The target was large ribosomal subunit protein uL10 from Buchnera aphidicola subsp. Cinara cedri.

Target sequence: MALNRNKKKKIIKKINNVANKSLSIITANPSKITVNIINKLRKKAKINNIKIYVIRNTLLKKSLKKTIFSKLINIIKGPILVGFSMKHPGSASRLFIKFNKKNINFKILNAIYEKKILNIHEIKDLANLPTHIESITKFVILLKEISLGKFIRVLQNITKK

Starting binder, the first template: DEWDEEDIEIAEFLLTLLEEMEENEDMDSDEFIEYLIDKILEFFEEFEGSDLSPRARFRRRDKMFEKLQRIVKRIIKRRLRR

Predicted starting complex, target first:
Amino acid sequence: MALNRNKKKKIIKKINNVANKSLSIITANPSKITVNIINKLRKKAKINNIKIYVIRNTLLKKSLKKTIFSKLINIIKGPILVGFSMKHPGSASRLFIKFNKKNINFKILNAIYEKKILNIHEIKDLANLPTHIESITKFVILLKEISLGKFIRVLQNITKK
Amino acid sequence: DEWDEEDIEIAEFLLTLLEEMEENEDMDSDEFIEYLIDKILEFFEEFEGSDLSPRARFRRRDKMFEKLQRIVKRIIKRRLRR
Repeated sequence: MALNRNKKKKIIKKINNVANKSLSIITANPSKITVNIINKLRKKAKINNIKIYVIRNTLLKKSLKKTIFSKLINIIKGPILVGFSMKHPGSASRLFIKFNKKNINFKILNAIYEKKILNIHEIKDLANLPTHIESITKFVILLKEISLGKFIRVLQNITKK
Repeated sequence: DEWDEEDIEIAEFLLTLLEEMEENEDMDSDEFIEYLIDKILEFFEEFEGSDLSPRARFRRRDKMFEKLQRIVKRIIKRRLRR
């Protein structure tokens, strides 16, 4: 279905704005993936602060110009499923890897983090990066295991100086 | 040995957090853990300024958490030296 010029401009601006606010991008081939499977992906993405778009490469290329993801422009071919990580840089990679394990036709293509195109090993490393919430949770549990009396006294001495 | 101004602010926050842990006798430890996590996140937001880019804000939170962990490790080491 063809979009008129104004709708194309709105999509480009929307995705460009998302790209400028995001921490990383990952792409996948949508060709053998049903609408039901994509809707499952969108539901999981929403709770994980991931923006998901299925978009033609020409529109995606225009959307990524002048962003930190511009290196992707020269690589992408055909229709693309794109995920932007908005809060934690590993969120979209983690989701796509989990989804690929359950859906063999869901093929991961490329990712960019820190202006670098990632290989598959680096994508897996990014996916394994703990979120701040996960790290803080472990830290709080550790604090509850410590004998607080001595700990508090040391802190009181430090802060009074 | 030396604590910069930001480390002192983090230490003061940690002190209030630990005093609340000592004083709080709520029966649901999961609820209390969530409260403590929220308090830590709220504290970090004070240092994340509205003018930072999303990427800079993420890195700032990362650095603040690293500093918090470092303070705890230094205190644990002092305790072990005794």

Every structure and every effect on binding described here was predicted by computer rather than measured.

## Variant 1: Leu18Phe

Leu18Phe, in the binder's first helix, left the modelled interaction about as strong as before. Leucine had rested against the target's Leu143, Phe151 and Ile152. The larger ring kept these neighbors and reached Leu148 and Leu155, while binder Val72 lost Leu143. This hydrophobic patch apparently had room for extra bulk without rewarding it, and the template stayed unchanged.

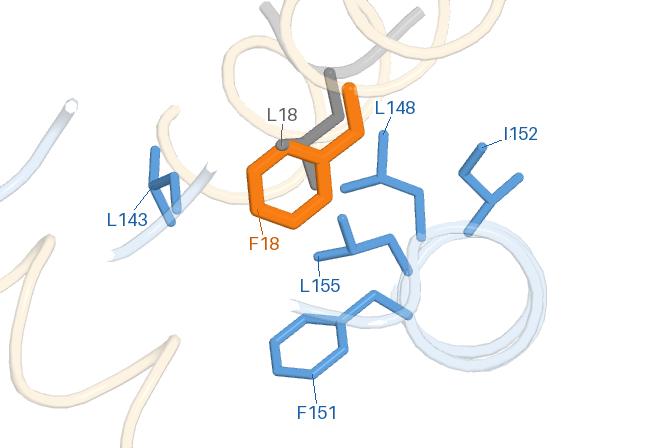
Leu18Phe beside target Leu143, Leu148, Phe151, Ile152 and Leu155, with the old side chain gray, the new one orange and target residues blue. Throughout, dashed lines are the polar contacts of just the one model drawn; the text follows the consensus of the predictions, so the two can differ.

## Variant 2: Met21Tyr

With Met21Tyr, further along the first helix, the modelled interaction became much weaker. Methionine had lain against target Leu143 and Lys144, whereas tyrosine met Leu148 instead. Binder Gln69 and Val72 also lost contacts, and a new hydrogen bond from binder Ser29 to Lys144 did not compensate. A rigid ring probably could not occupy the space that the slender, flexible methionine had filled.

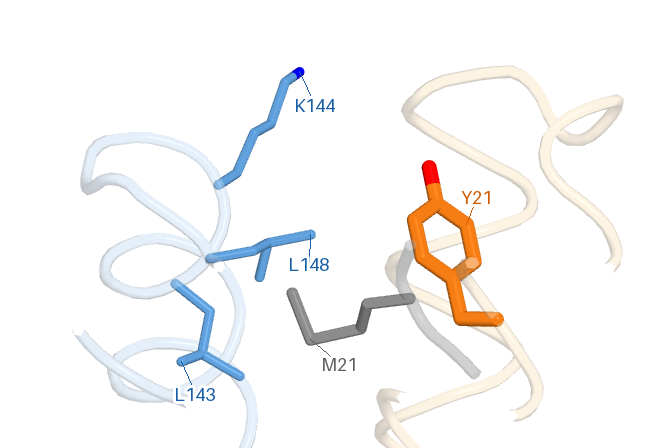
Met21Tyr with target Leu143, Lys144 and Leu148.

## Variant 3: Leu41Tyr

The second-helix change Leu41Tyr was expected to give a far weaker binder. Leucine had made a nonpolar contact with target Ile136. The variant could not be placed reliably on the target, so its contacts offered no explanation, though tyrosine may have been too large or too polar for the site.

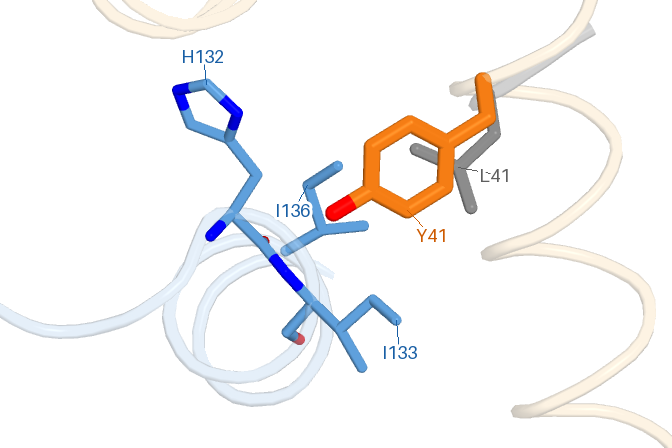
Leu41Tyr overlaid on the template's pose, with target His132, Ile133 and Ile136.

## Variant 4: Arg55Lys

Arg55Lys, in the third helix, sharply weakened the modelled interaction. Arginine had hydrogen-bonded to the backbone of target Ser22 and leaned on Leu23 and Ile68. With lysine, no dependable binding arrangement emerged. Since both residues are positive, charge alone seemed insufficient: the reach of arginine and its flat, hydrogen-bonding guanidinium group were probably what suited this spot.

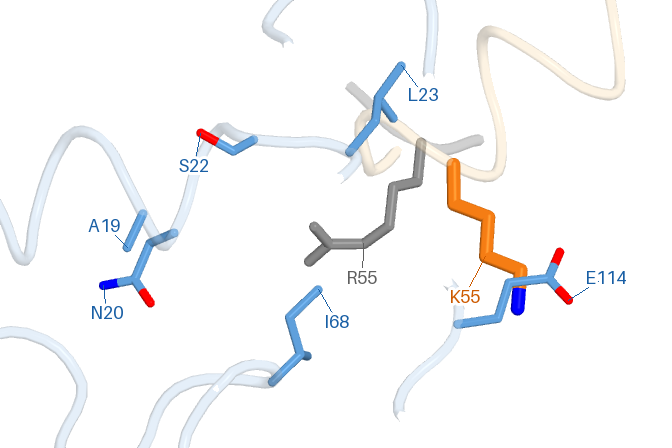
Arg55Lys with target Ala19, Asn20, Ser22, Leu23, Ile68 and Glu114.

## Variant 5: Leu41Gln

Leu41Gln also produced a much weaker predicted binder. Glutamine touched target Ile133 in place of Ile136, and binder Phe58 and Asp62 both lost their hold on target His132. New contacts, including a salt bridge from binder Asp28 to target Lys144, did not make up the loss. Together with the tyrosine result, this suggested that position 41 needed a compact, nonpolar side chain against Ile136.

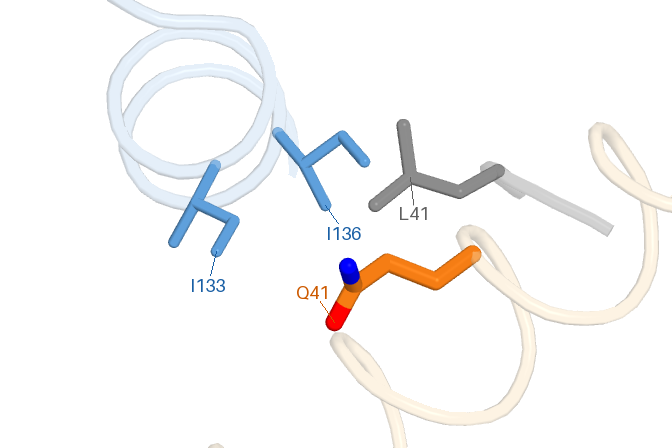
Leu41Gln with target Ile133 and Ile136.

## Variant 6: Arg55Val and Phe65Val

When Arg55Val and Phe65Val were combined in the third helix, the modelled interaction got far weaker. Val55 kept target Leu23 and met Glu114, but lost Ile68 and the hydrogen bond to Ser22. Phe65 had covered target Ser135, Ile136 and Phe139, while valine only grazed the first two. Either shortening could have been costly, and their effects could not be separated.

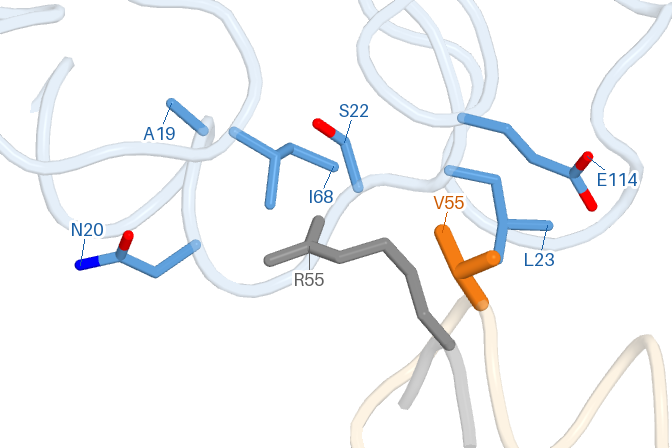
Arg55Val with target Ala19, Asn20, Ser22, Leu23, Ile68 and Glu114.

## Variant 7: Leu14Phe and Ile75Lys

The variant carrying Leu14Phe and Ile75Lys was expected to be a much weaker binder. Leu14, in the first helix, had touched target Leu155, and Ile75, in the third, had sat against Phe151, Val154 and Leu155. The prediction left the variant's position uncertain. A charge on this hydrophobic surface was a plausible cause, but so was crowding by the new ring.

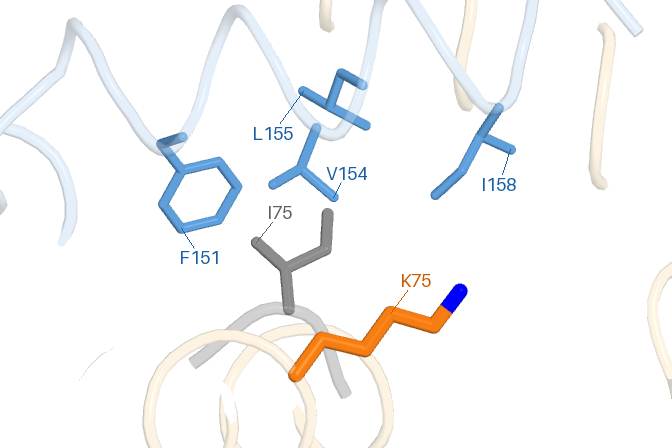
Ile75Lys overlaid on the template's pose, with target Phe151, Val154, Leu155 and Ile158.

## Variant 8: Phe58His

Phe58His made little difference to the predicted strength of binding. From the third helix, histidine touched the same target residues as phenylalanine: Leu23, Pro89 and His132. A smaller, more polar ring seemed an adequate substitute at this partly polar site, but the starting design remained the template.

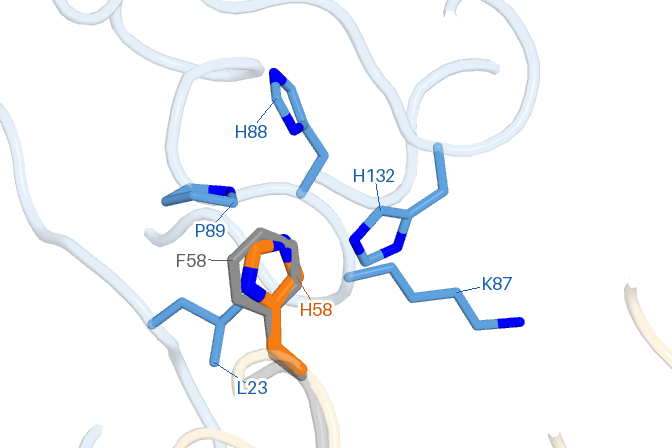
Phe58His with target Leu23, Lys87, His88, Pro89 and His132.

## Variant 9: Ile8Val

After Ile8Val, early in the first helix, the modelled interaction was essentially unchanged. Isoleucine had only brushed target Ile158 and Thr159, and valine still brushed Thr159. Removing a methyl group at the edge of the interface presumably gave up little buried surface. The change was not kept.

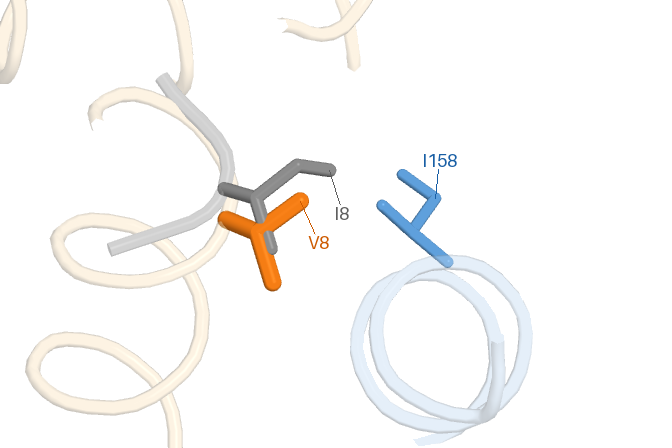
Ile8Val with target Ile158.

## Variant 10: Met21Lys

Predicted binding fell steeply with Met21Lys. Like tyrosine before it, lysine left target Leu143 and Lys144 for Leu148, and binder Leu18 also traded Leu143 for Leu148. Lysine is flexible, but its charge was probably unwelcome beside a leucine and another lysine. The two replacements suggested that this site preferred a side chain that was both pliable and nonpolar.

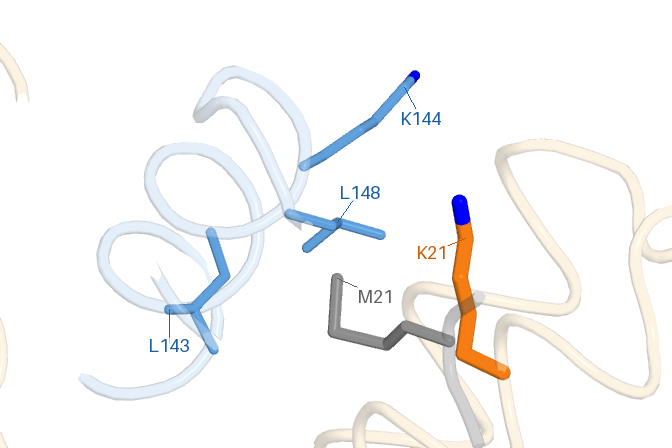
Met21Lys with target Leu143, Lys144 and Leu148.

## Variant 11: Phe58Tyr

Phe58Tyr strengthened the modelled interaction, and this variant became the template. The ring still lay against target Leu23, Pro89 and His132. Elsewhere, the backbone of binder Met27 hydrogen-bonded to target Lys144 and binder Asp28 formed a salt bridge with it, while binder Ile33 lost Val140.

The added hydroxyl may have suited the polar surroundings, with tyrosine filling them better than the smaller histidine. No hydrogen bond from it was seen, however, so the local contacts did not explain the gain.

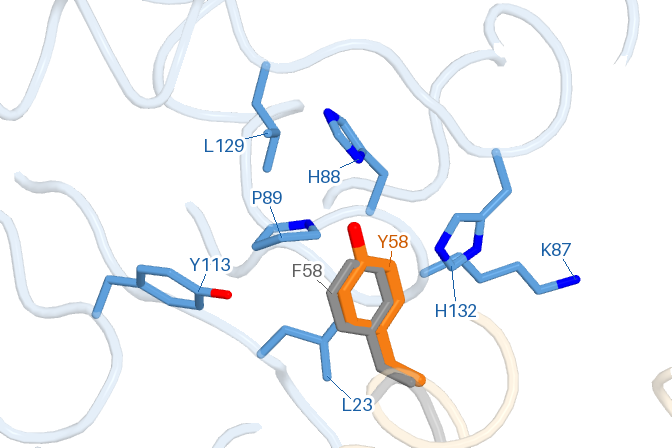
Phe58Tyr with target Leu23, Lys87, His88, Pro89, Tyr113, Leu129 and His132.

## Variant 12: Phe65Leu

On the new template, Phe65Leu was expected to bind about equally well. Leucine retained target Ile136 but gave up Ser135 and Phe139, which suggested that an aromatic ring was optional here. The links from binder Met27 and Asp28 to target Lys144 also disappeared as binder Ile33 moved against it, casting doubt on their part in the previous gain. The template kept Phe65.

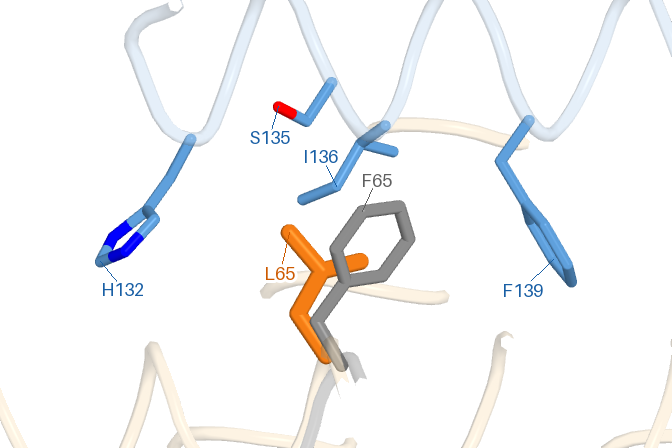
Phe65Leu with target His132, Ser135, Ile136 and Phe139.

## Variant 13: Tyr35Met

Tyr35Met had no appreciable effect on the modelled interaction and was not adopted. Neither side chain at this second-helix position made lasting contact with the target, which probably explained why exchanging a ring for a flexible chain mattered so little.

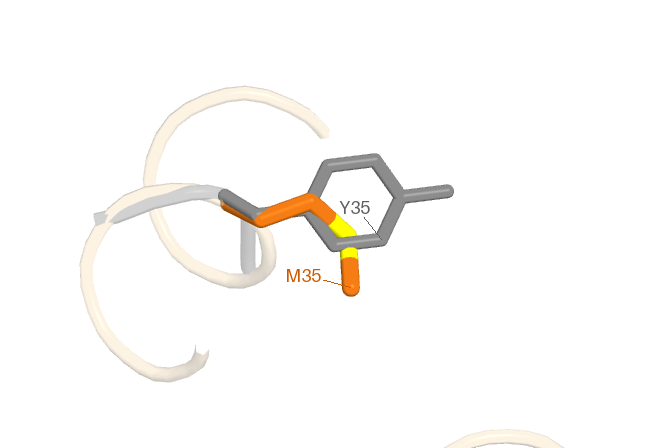
Tyr35Met, with no target residue close enough to be drawn.

## Variant 14: Asp62Thr and Arg79Tyr

Together, Asp62Thr and Arg79Tyr gave a stronger predicted binder, and both were carried forward in the template. Thr62 preserved the aspartate's hydrogen bond to target His132, now without a negative charge. Near the end of the same third helix, Arg79 had had no stable partner, whereas tyrosine settled against target Lys150 and Val154.

An aromatic ring can cover both a valine and the hydrocarbon stem of a lysine, and removing arginine may have eased repulsion from Lys150. Neither change was tested alone, so the gain belonged to the pair.

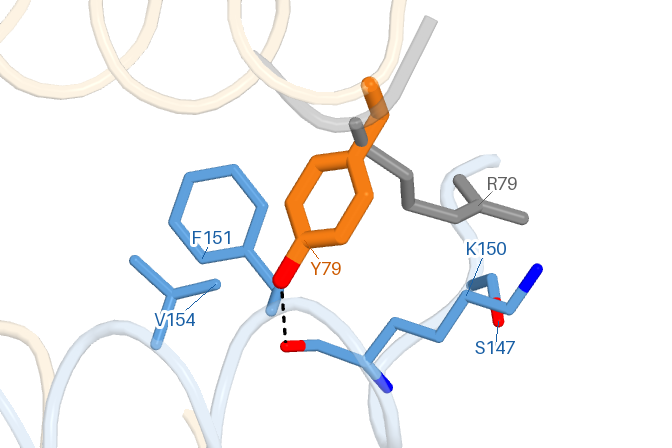
Arg79Tyr with target Ser147, Lys150, Phe151 and Val154.

## Variant 15: Ala11Ile and Ser29Asp

Adding Ala11Ile and Ser29Asp left predicted binding about level, and the template was retained. In the first helix, Ile11 made firmer contact with target Leu155 and Ile158 than alanine had. In the following loop, Asp29 formed a salt bridge to target Lys144 that serine had lacked. But binder Asp28 lost its own bridge to that lysine, Val72 lost Leu143 and Ile75 lost Leu155, so the new contacts seemed largely to replace existing ones.

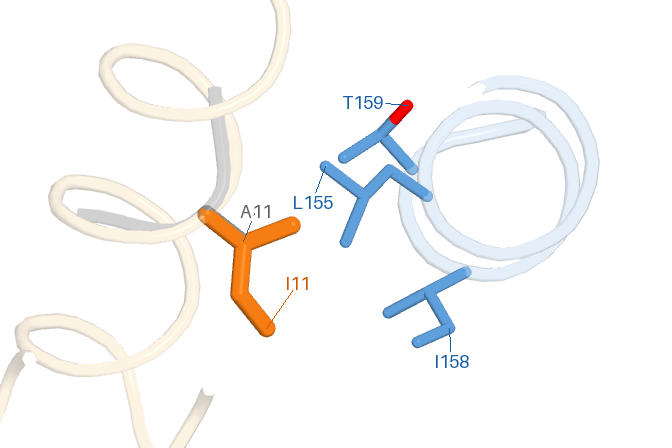
Ala11Ile with target Leu155, Ile158 and Thr159.

## Variant 16: Leu18Ile and Gln69His

The modelled interaction was neither clearly stronger nor weaker with Leu18Ile and Gln69His, and neither was kept. Ile18 held on to target Phe151 and Ile152 and exchanged Leu143 for Leu148, while binder Glu19 and Glu22 slipped off Ile152. In the third helix, His69 lay against target Phe139 as glutamine had. As with phenylalanine earlier, position 18 appeared to accept a different hydrophobic shape.

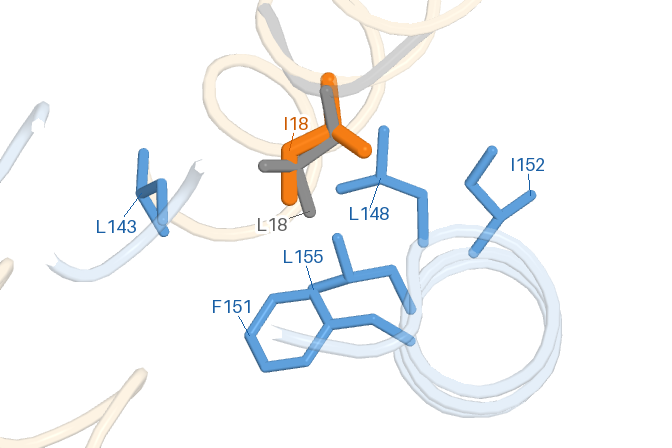
Leu18Ile with target Leu143, Leu148, Phe151, Ile152 and Leu155.

## Variant 17: Glu12Arg and Glu48Ala

Glu12Arg with Glu48Ala was expected to be a weaker binder, and the template stood. Arg12, in the first helix, touched target Thr159 just as glutamate had, and loop position 48 had no persistent target contact in either form. Binder Val72 lost Leu143, but that had also happened in neutral variants, so contacts explained little. Both changes made the binder less negative, which may have reduced its attraction to this lysine-rich target.

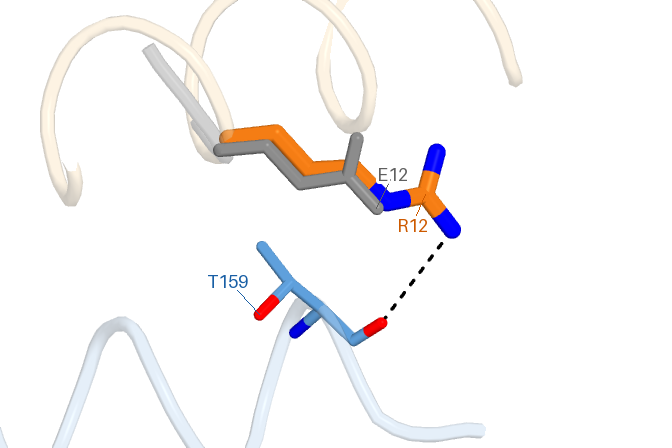
Glu12Arg with target Thr159.

## The final design

The best design was variant 14, which carried Phe58Tyr, Asp62Thr and Arg79Tyr and was expected to be a much stronger binder than the starting design. Its interface was predicted with confidence.

Final sequence: DEWDEEDIEIAEFLLTLLEEMEENEDMDSDEFIEYLIDKILEFFEEFEGSDLSPRARYRRRTKMFEKLQRIVKRIIKRYLRR

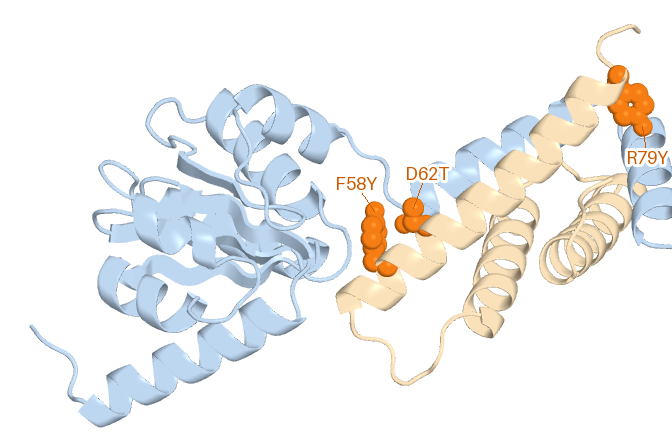
The final complex, with the target pale blue, the binder pale orange and the side chains that differ from the start as orange spheres.

## What the target wanted from a binder

The predictions favored broad hydrophobic coverage of the target's helical surface from Ile136 to Ile158. Binder Leu14, Leu15, Leu18, Val72, Ile75 and Ile76 covered the region around Phe151 and Leu155, while Ile37, Ile40, Leu41 and Phe65 covered Ile136 and its neighbors. The most demanding positions tested alone were 21, which favored flexible, nonpolar methionine against target Leu143; 41, which favored leucine against Ile136; and 55, which favored arginine bonding to the backbone around Ser22. Positions 18 and 65 accepted either leucine or phenylalanine.

The predicted gains came from tyrosine at 58, beside target Leu23, Pro89 and His132, and from threonine at 62 paired with tyrosine at 79, which kept the hydrogen bond to His132 and extended the interface to Lys150.

The predictions argued against bulky or polar replacements at 21 and 41, and against lysine at 55. Less certainly, because the changes came in pairs, they disfavored valines at 55 and 65, phenylalanine at 14 with lysine at 75, and the loss of negative charge at 12 and 48. Additional contacts alone were a poor guide: salt bridges to target Lys144 appeared in variants predicted to be stronger, unchanged and much weaker.